Editing a minibinder against the Obg domain of Mycolicibacterium vanbaalenii GTPase Obg

The surface that this binder covers on the Obg domain is made mostly of loops, along with a short strand and a little helix. It offers nonpolar side chains and exposed backbone, interspersed with charged residues.

Target sequence: TRFIDRVVIHARAGNGGNGCASVHREKFKPLGGPDGGNGGRGGSVVFVVDPQVHTLLDFHFHPHVVAPSGKQGAGSNRDGAAGTDLEVKVPDGTVVLDEHGQILADLVGEGTRFEAAAGGRGGLGNAALASRARKAPGFALLGEKGESRDLTLELKTV

Starting binder, 66 residues: MKHKPKLFKKNGEQYLRVDKELFEYYKEDAEEIAKILLKRGYISSYEITDDEVIYKLKSKTSIKPI

Backbone model:
């Protein structure tokens, strides 16, 4: 006799980090020399098939999976670190469905990956917006929000 | 007296205006800078005049003024 284990997972990818709008003083430049670095991308939530994982039980107790955000850019052209992808291990044969019940993936084979939620794009620092003459506008771009998705995981058990 | 870029909305779309002393500082390079924003997918269009540049921001784009 077979049972279908089924759980809804709430995946939230990380936001991109903000770009930095810093300046380093330079002669004859009212905005200074632009030296703000980019924000890092947010971490994605990724399902990964692991043969050592046999059930969806942990997800029934911990259905929220949240990847870290990217870090803010800094002055002196320092980019923010990317958020680490969150690898969420799932059993071989896990089926992923969207909120409408449509099958998005059938995850078969060790190491099979599925991006459940994409991390947000990091913002551009003002150094990345500079012209070849090192003139930049007086702003930086903020990081973009990461995806949030509700996904159903199904697994046939024996 | 610093002149910060200004955000405004028109017909549900978000725009960023840069004018006066700030625009004067970089207006020779304004097209190059706008093309960077366009190429990287942060704006959908731009308009450059003698006194200002206006960027039409994509929905996910936000800015941090200096």
């Amino acid at each position: 006799t077979r049972f279908i284990d089924r759980v809804v997972i709430h995946a939230r990818a990380g936001n991109g980090g903000n770009g930095c709008a810093s300046v380093h003083r330079e002669k004859f430049k009212p905005l200074g020399g632009p030296d703000g670095g980019n924000g890092g991308r947010g971490g994605s939530v990724v399902f990964v098939v692991d043969p050592q994982v046999h059930t969806l039980l942990d997800f029934h107790f911990h259905p929220h999976v949240v990847a870290p955000s990217g870090k803010q850019g800094a002055g002196s052209n320092r980019d923010g670190a990317a958020g680490t992808d969150l690898e969420v291990k799932v059993p071989d044969g896990t089926v992923v469905l969207d909120e409408h019940g449509q099958i998005l993936a059938d995850l078969v084979g060790e190491g099979t990956r599925f991006e459940a939620a994409a991390g947000g794009r990091g913002g551009l620092g003002n150094a990345a917006l500079a012209s070849r003459a090192r003139k930049a506008p007086g702003f930086a771009l903020l990081g973009e929000k990461g995806e949030s998705r509700d996904l159903t995981l199904e697994l046939k058990t024996v | 007296m610093k002149h910060k870029p200004k955000l405004f909305k028109k017909n549900g779309e978000q725009y960023l205006r840069v004018d006066k002393e700030l625009f004067e500082y970089y207006k020779e390079d304004a097209e190059e800078i706008a093309k960077i924003l366009l190429k990287r997918g942060y704006i959908s269009s731009y308009e450059i005049t003698d006194d200002e540049v206006i960027y039409k921001l994509k929905s996910k784009t936000s800015i941090k003024p200096i």

All structures and outcomes here are computed, from modelled complexes and scores of their interfaces, rather than measured.

At the start, the binder's first helix lies against target loops around L31 and K135, and its second helix covers target L124, L129 and P137. Its C-terminal segment forms backbone hydrogen bonds with target G138, A140 and L142. Each design is compared with the current lead, initially this starting binder.

1. What does I66V do at the binder's last residue? It is predicted to be tolerated, with no real change, so the current lead stays. Like isoleucine, valine touches target A21 and G138 and shares a backbone hydrogen bond with G138, and it also meets target F139. Losing one carbon probably matters little while the bond and the branched shape remain.

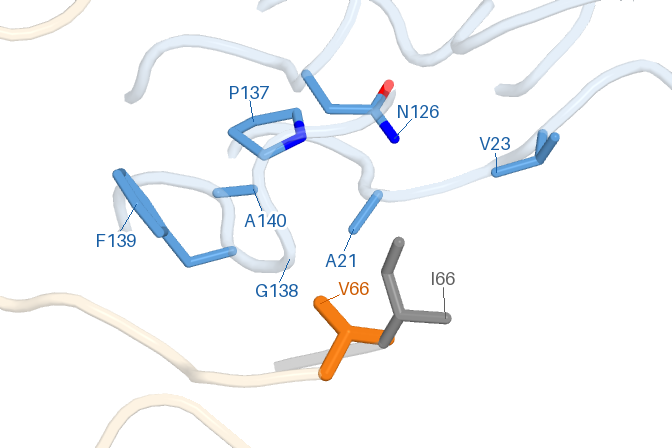
I66V near target A21, G138 and F139, with the old side chain gray, the new one orange and target residues blue. These views use one predicted model apiece and draw its polar contacts as dashes; the description keeps to bonds found in a majority of the models.

2. How does E32D, in the second helix, fare? It is level with the current lead by the score and is not kept. Glutamate rests against target S131 and R132 and hydrogen-bonds to the R132 backbone. The shorter aspartate gives up these contacts for a salt bridge to the same arginine, apparently an even trade.

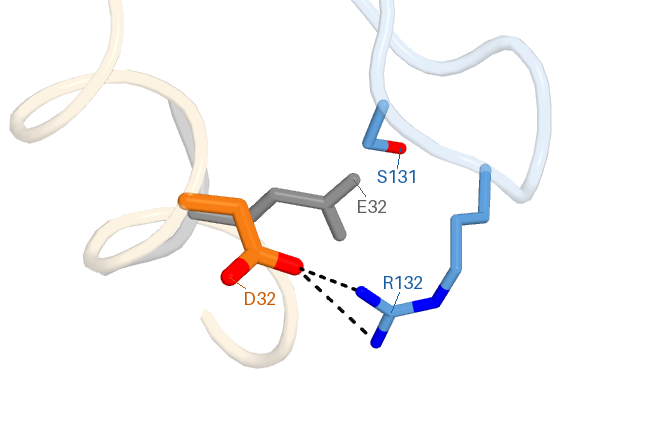
E32D beside target S131 and R132.

3. What follows from P5L, in the N-terminal loop? The edit is predicted to be neutral, and proline stays. Proline touches target G138 and F139, whereas leucine touches only F139. Meanwhile, the binder's first helix loses contact with target L31 and gains some with A133 and P137, changes that may cancel out.

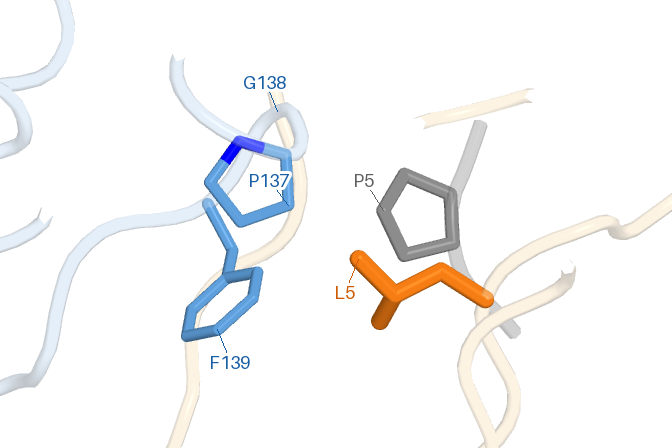
P5L near target P137, G138 and F139.

4. What happens when E32D and I66V are combined? The pair is predicted to be tolerated without benefit, leaving the current lead in place. Binder D32 again forms a salt bridge with target R132. Binder V66 keeps the isoleucine's contacts, adds target V23 and hydrogen-bonds through its backbone to target R25. That arginine also lies near binder K4, and the like charges may offset any gain.

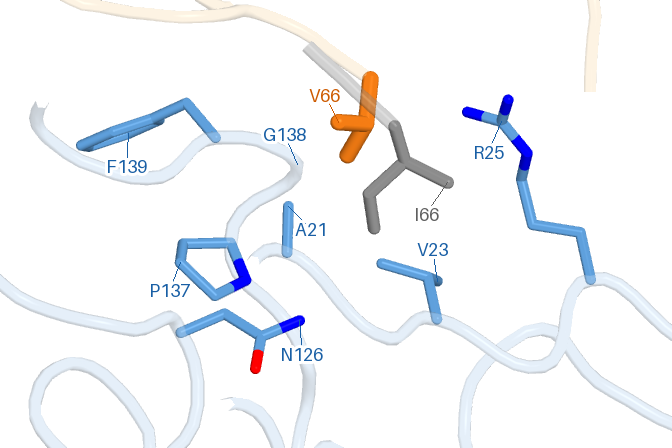
I66V among target A21, V23, R25 and G138.

5. How do I36A and R40Q, both in the second helix, perform? This design is superior by the score and becomes the current lead, carrying both edits forward. Binder I36 lay against target L129, while alanine has no steady partner. Glutamine at binder position 40 keeps the backbone hydrogen bond to target R121 but loses the arginine's contact with target L124. Elsewhere, binder I33 reaches target S131, and binder Y42 loses its hydrogen bond to target G122. These contacts do not readily explain the gain. Alanine's preference for helices or less positive charge near target R121 might contribute, but neither edit can be credited alone.

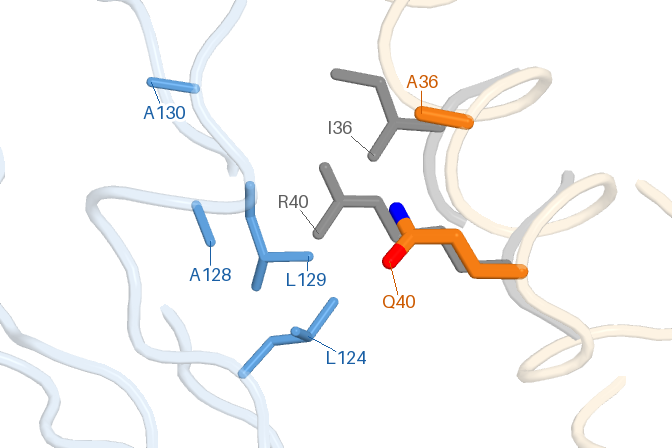
I36A and R40Q near target L124, A128 and L129.

6. What comes of pairing D29Q with I66L? Together they are predicted to be severely damaging and are discarded. In the current lead, D29 sits between the helices against target S131, and I66 meets target A21 and G138. The edited binder cannot be placed reliably, so its contacts are unknown. The lost charge, the altered branching or both could be responsible.

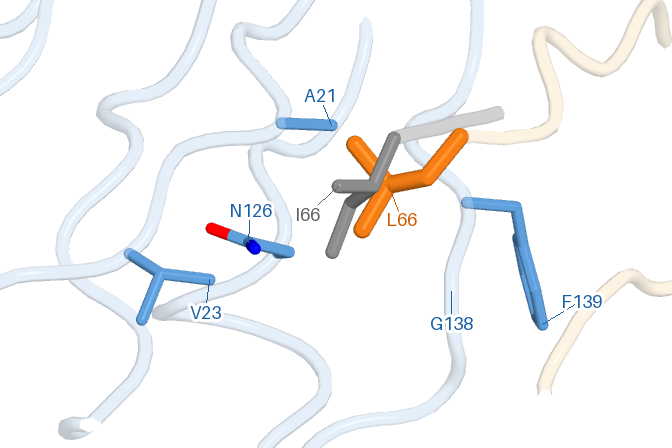
I66L near target A21, V23 and G138.

7. Where does Q40R with I66V leave the binder? It is inferior by the score, and the current lead stands. The restored arginine regains target L124 and valine adds target F139, with both backbone hydrogen bonds intact, but binder I33 loses target S131. Since I66V was neutral earlier, suspicion falls on arginine, although this pair does not isolate it.

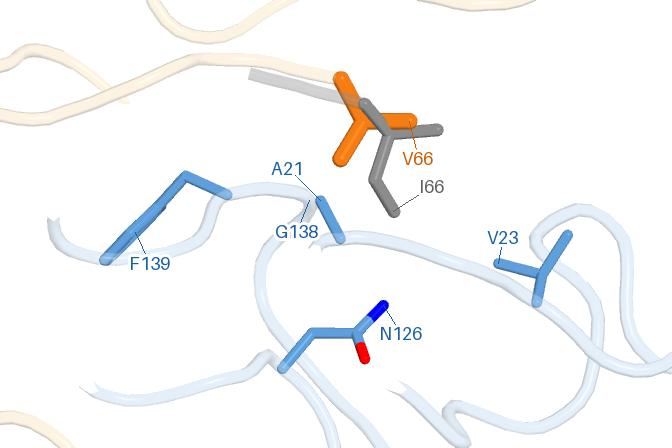
I66V beside target A21, G138 and F139.

8. What is the effect of Y42L, in the loop after the second helix? The result is far inferior by the score, so tyrosine stays. It lies against target R121, L124 and L141, whereas the leucine version has no dependable modelled position. A broad aromatic ring can plausibly span these side chains in a way that leucine cannot.

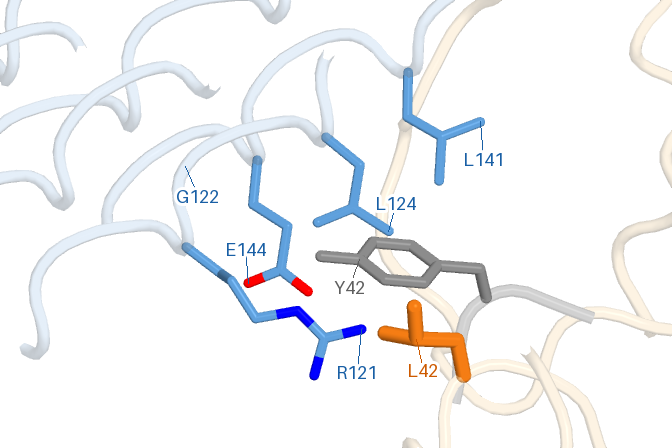
Y42L among target R121, L124 and L141.

9. How does Q40R fare alongside P65I, in the last strand? The combination is predicted to be tolerated, with no advantage, and is not adopted. Binder position 40 keeps its backbone hydrogen bond to target R121. Proline only grazes target A21, G138 and F139, and isoleucine just brushes the latter two. Arginine at position 40 therefore does not always bring a net penalty.

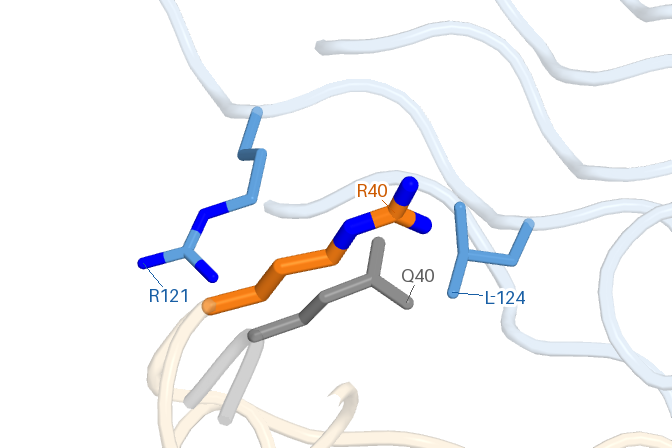
Q40R beside target R121 and L124.

10. What does K64I do in that same strand? It is predicted to be slightly advantageous and joins the current lead. Isoleucine preserves the lysine's backbone hydrogen bond with target A140 and its contact with target L142, and it also reaches target N18. A beta-branched side chain, which forks right next to the backbone, suits a strand, and this or the added packing may explain the small gain.

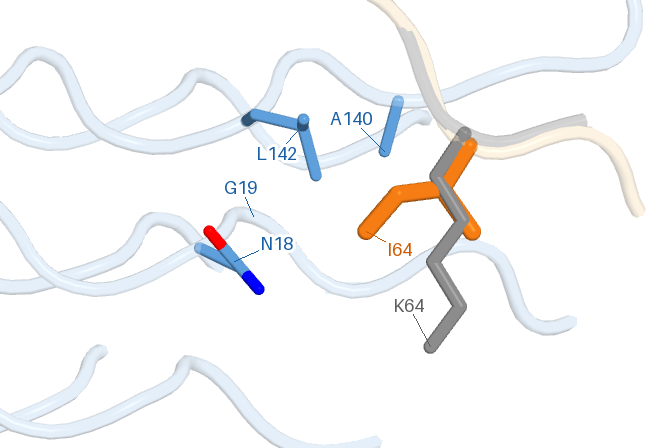
K64I near target N18, A140 and L142.

11. How does the second helix respond to Q40I? The edit is predicted to be very damaging, and glutamine is retained. Its backbone hydrogen-bonds to target R121, but with isoleucine no trustworthy complex emerges. Glutamine and arginine, which both support that bond, are long, flexible and polar. A nonpolar, beta-branched residue may fit this end of the helix poorly.

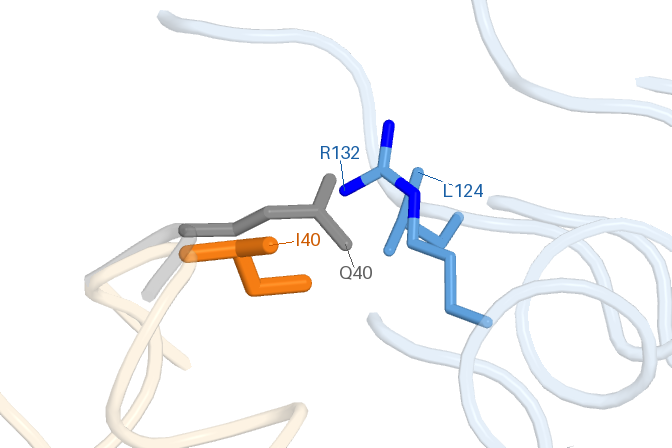
Q40I with target L124 and R132.

12. What results from I64K together with P65I? The design is far inferior by the score and is set aside. In the current lead, I64 contacts target N18, A140 and L142, while P65 hardly meets the target. After the edits, the binder's placement is too uncertain to read. Undoing a slight gain seems insufficient for so large a loss, which suggests that replacing proline contributes.

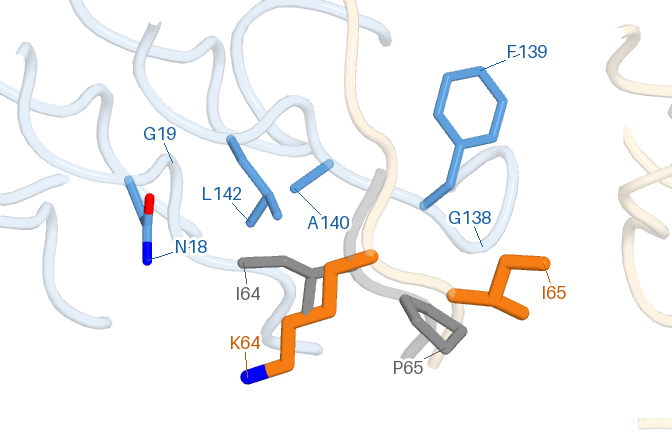
I64K and P65I near target N18, F139, A140 and L142.

13. What happens with Y25K, in the first helix? It is predicted to be strongly damaging, so the current lead is unchanged. The tyrosine lies against target P30, L31 and K135, and its backbone hydrogen-bonds to K135. The lysine version yields no reliable arrangement. It probably lacks the flat surface needed to bridge these loops, and target K135 may repel its charge.

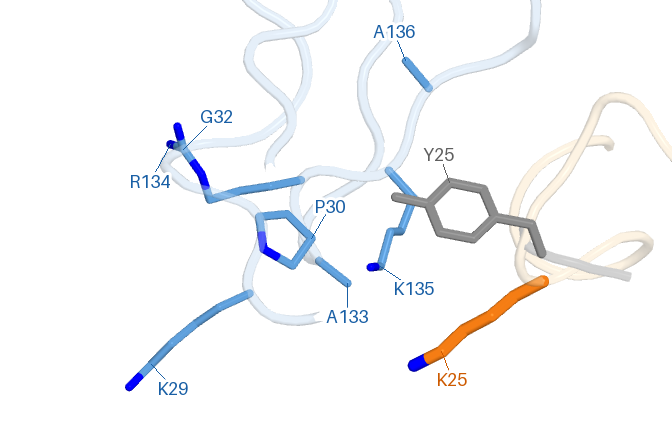
Y25K near target K29, P30 and K135.

14. How does P65I behave alone? By the score it is inferior, and proline remains. Either residue only skims target G138 and F139, but distant contacts shift: binder Y25 loses target L31 and its hydrogen bond to target K135, and binder Y26 trades target P137 for R132. Proline may help position the binder by restricting its backbone. Any such role depends on context, since design 9 carried P65I without net cost.

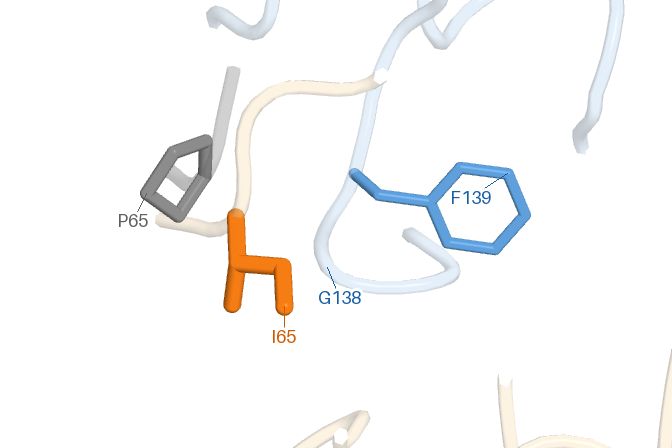
P65I beside target G138 and F139.

15. What does Y26F do in the first helix? The design is far superior by the score and becomes the current lead. Both rings rest on target P137, and the only added contact is between binder L22 and target G138, which hardly explains so large a change. Phenylalanine lacks the tyrosine's hydroxyl, so it may avoid the cost of burying a polar group against a nonpolar surface.

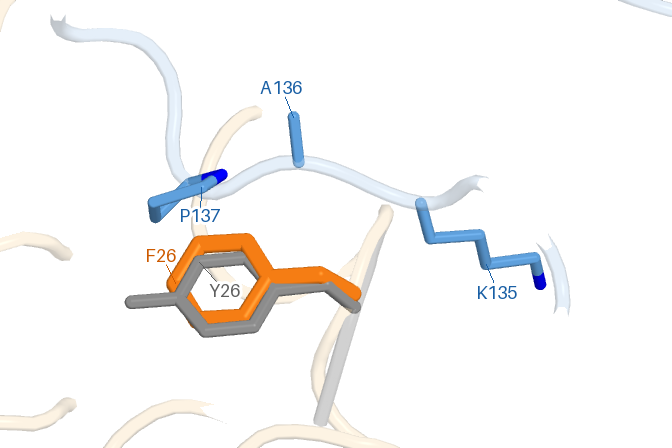
Y26F near target K135, A136 and P137.

The best design overall is design 15, which carries Y26F, I36A, R40Q and K64I. It is far superior to the start by the score, although its interface is predicted with only moderate confidence.

Final sequence: MKHKPKLFKKNGEQYLRVDKELFEYFKEDAEEIAKALLKQGYISSYEITDDEVIYKLKSKTSIIPI

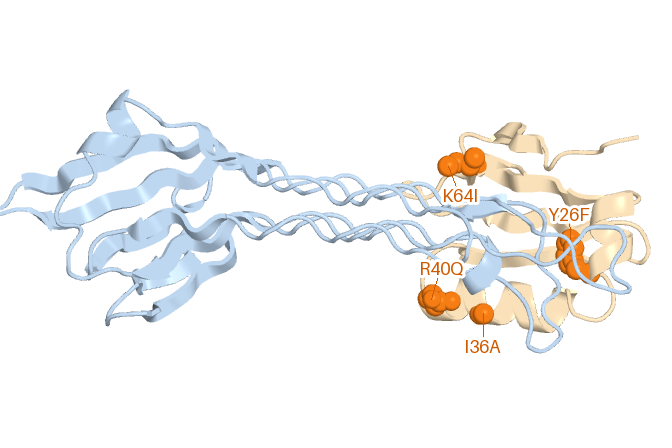
The whole final complex, with the target pale blue, the binder pale orange and the side chains that differ from the start as orange spheres.

Against this target, the predictions favor aromatic residues on the binder: tyrosine at 25 against target L31 and K135, phenylalanine at 26 on target P137, and tyrosine at 42 across target R121, L124 and L141. They also favor alanine at 36 and glutamine at 40, taken as a pair.

Binder positions 62, 64 and 66 supply backbone hydrogen bonds to target L142, A140 and G138, while binder P5, L16, Y55 and I63 gather around target F139. Along the binder's C-terminal segment, the models slightly prefer isoleucine to lysine at 64 and favor keeping proline at 65. Valine at 66, aspartate at 32 and leucine at 5 appear tolerated in the starting binder but offer no gain.

The predictions argue against leucine at 42, lysine at 25, isoleucine at 40 and the pairing of D29Q with I66L. They also caution against judging an edit by its own contacts, which can increase with no predicted benefit or stay the same through a large one.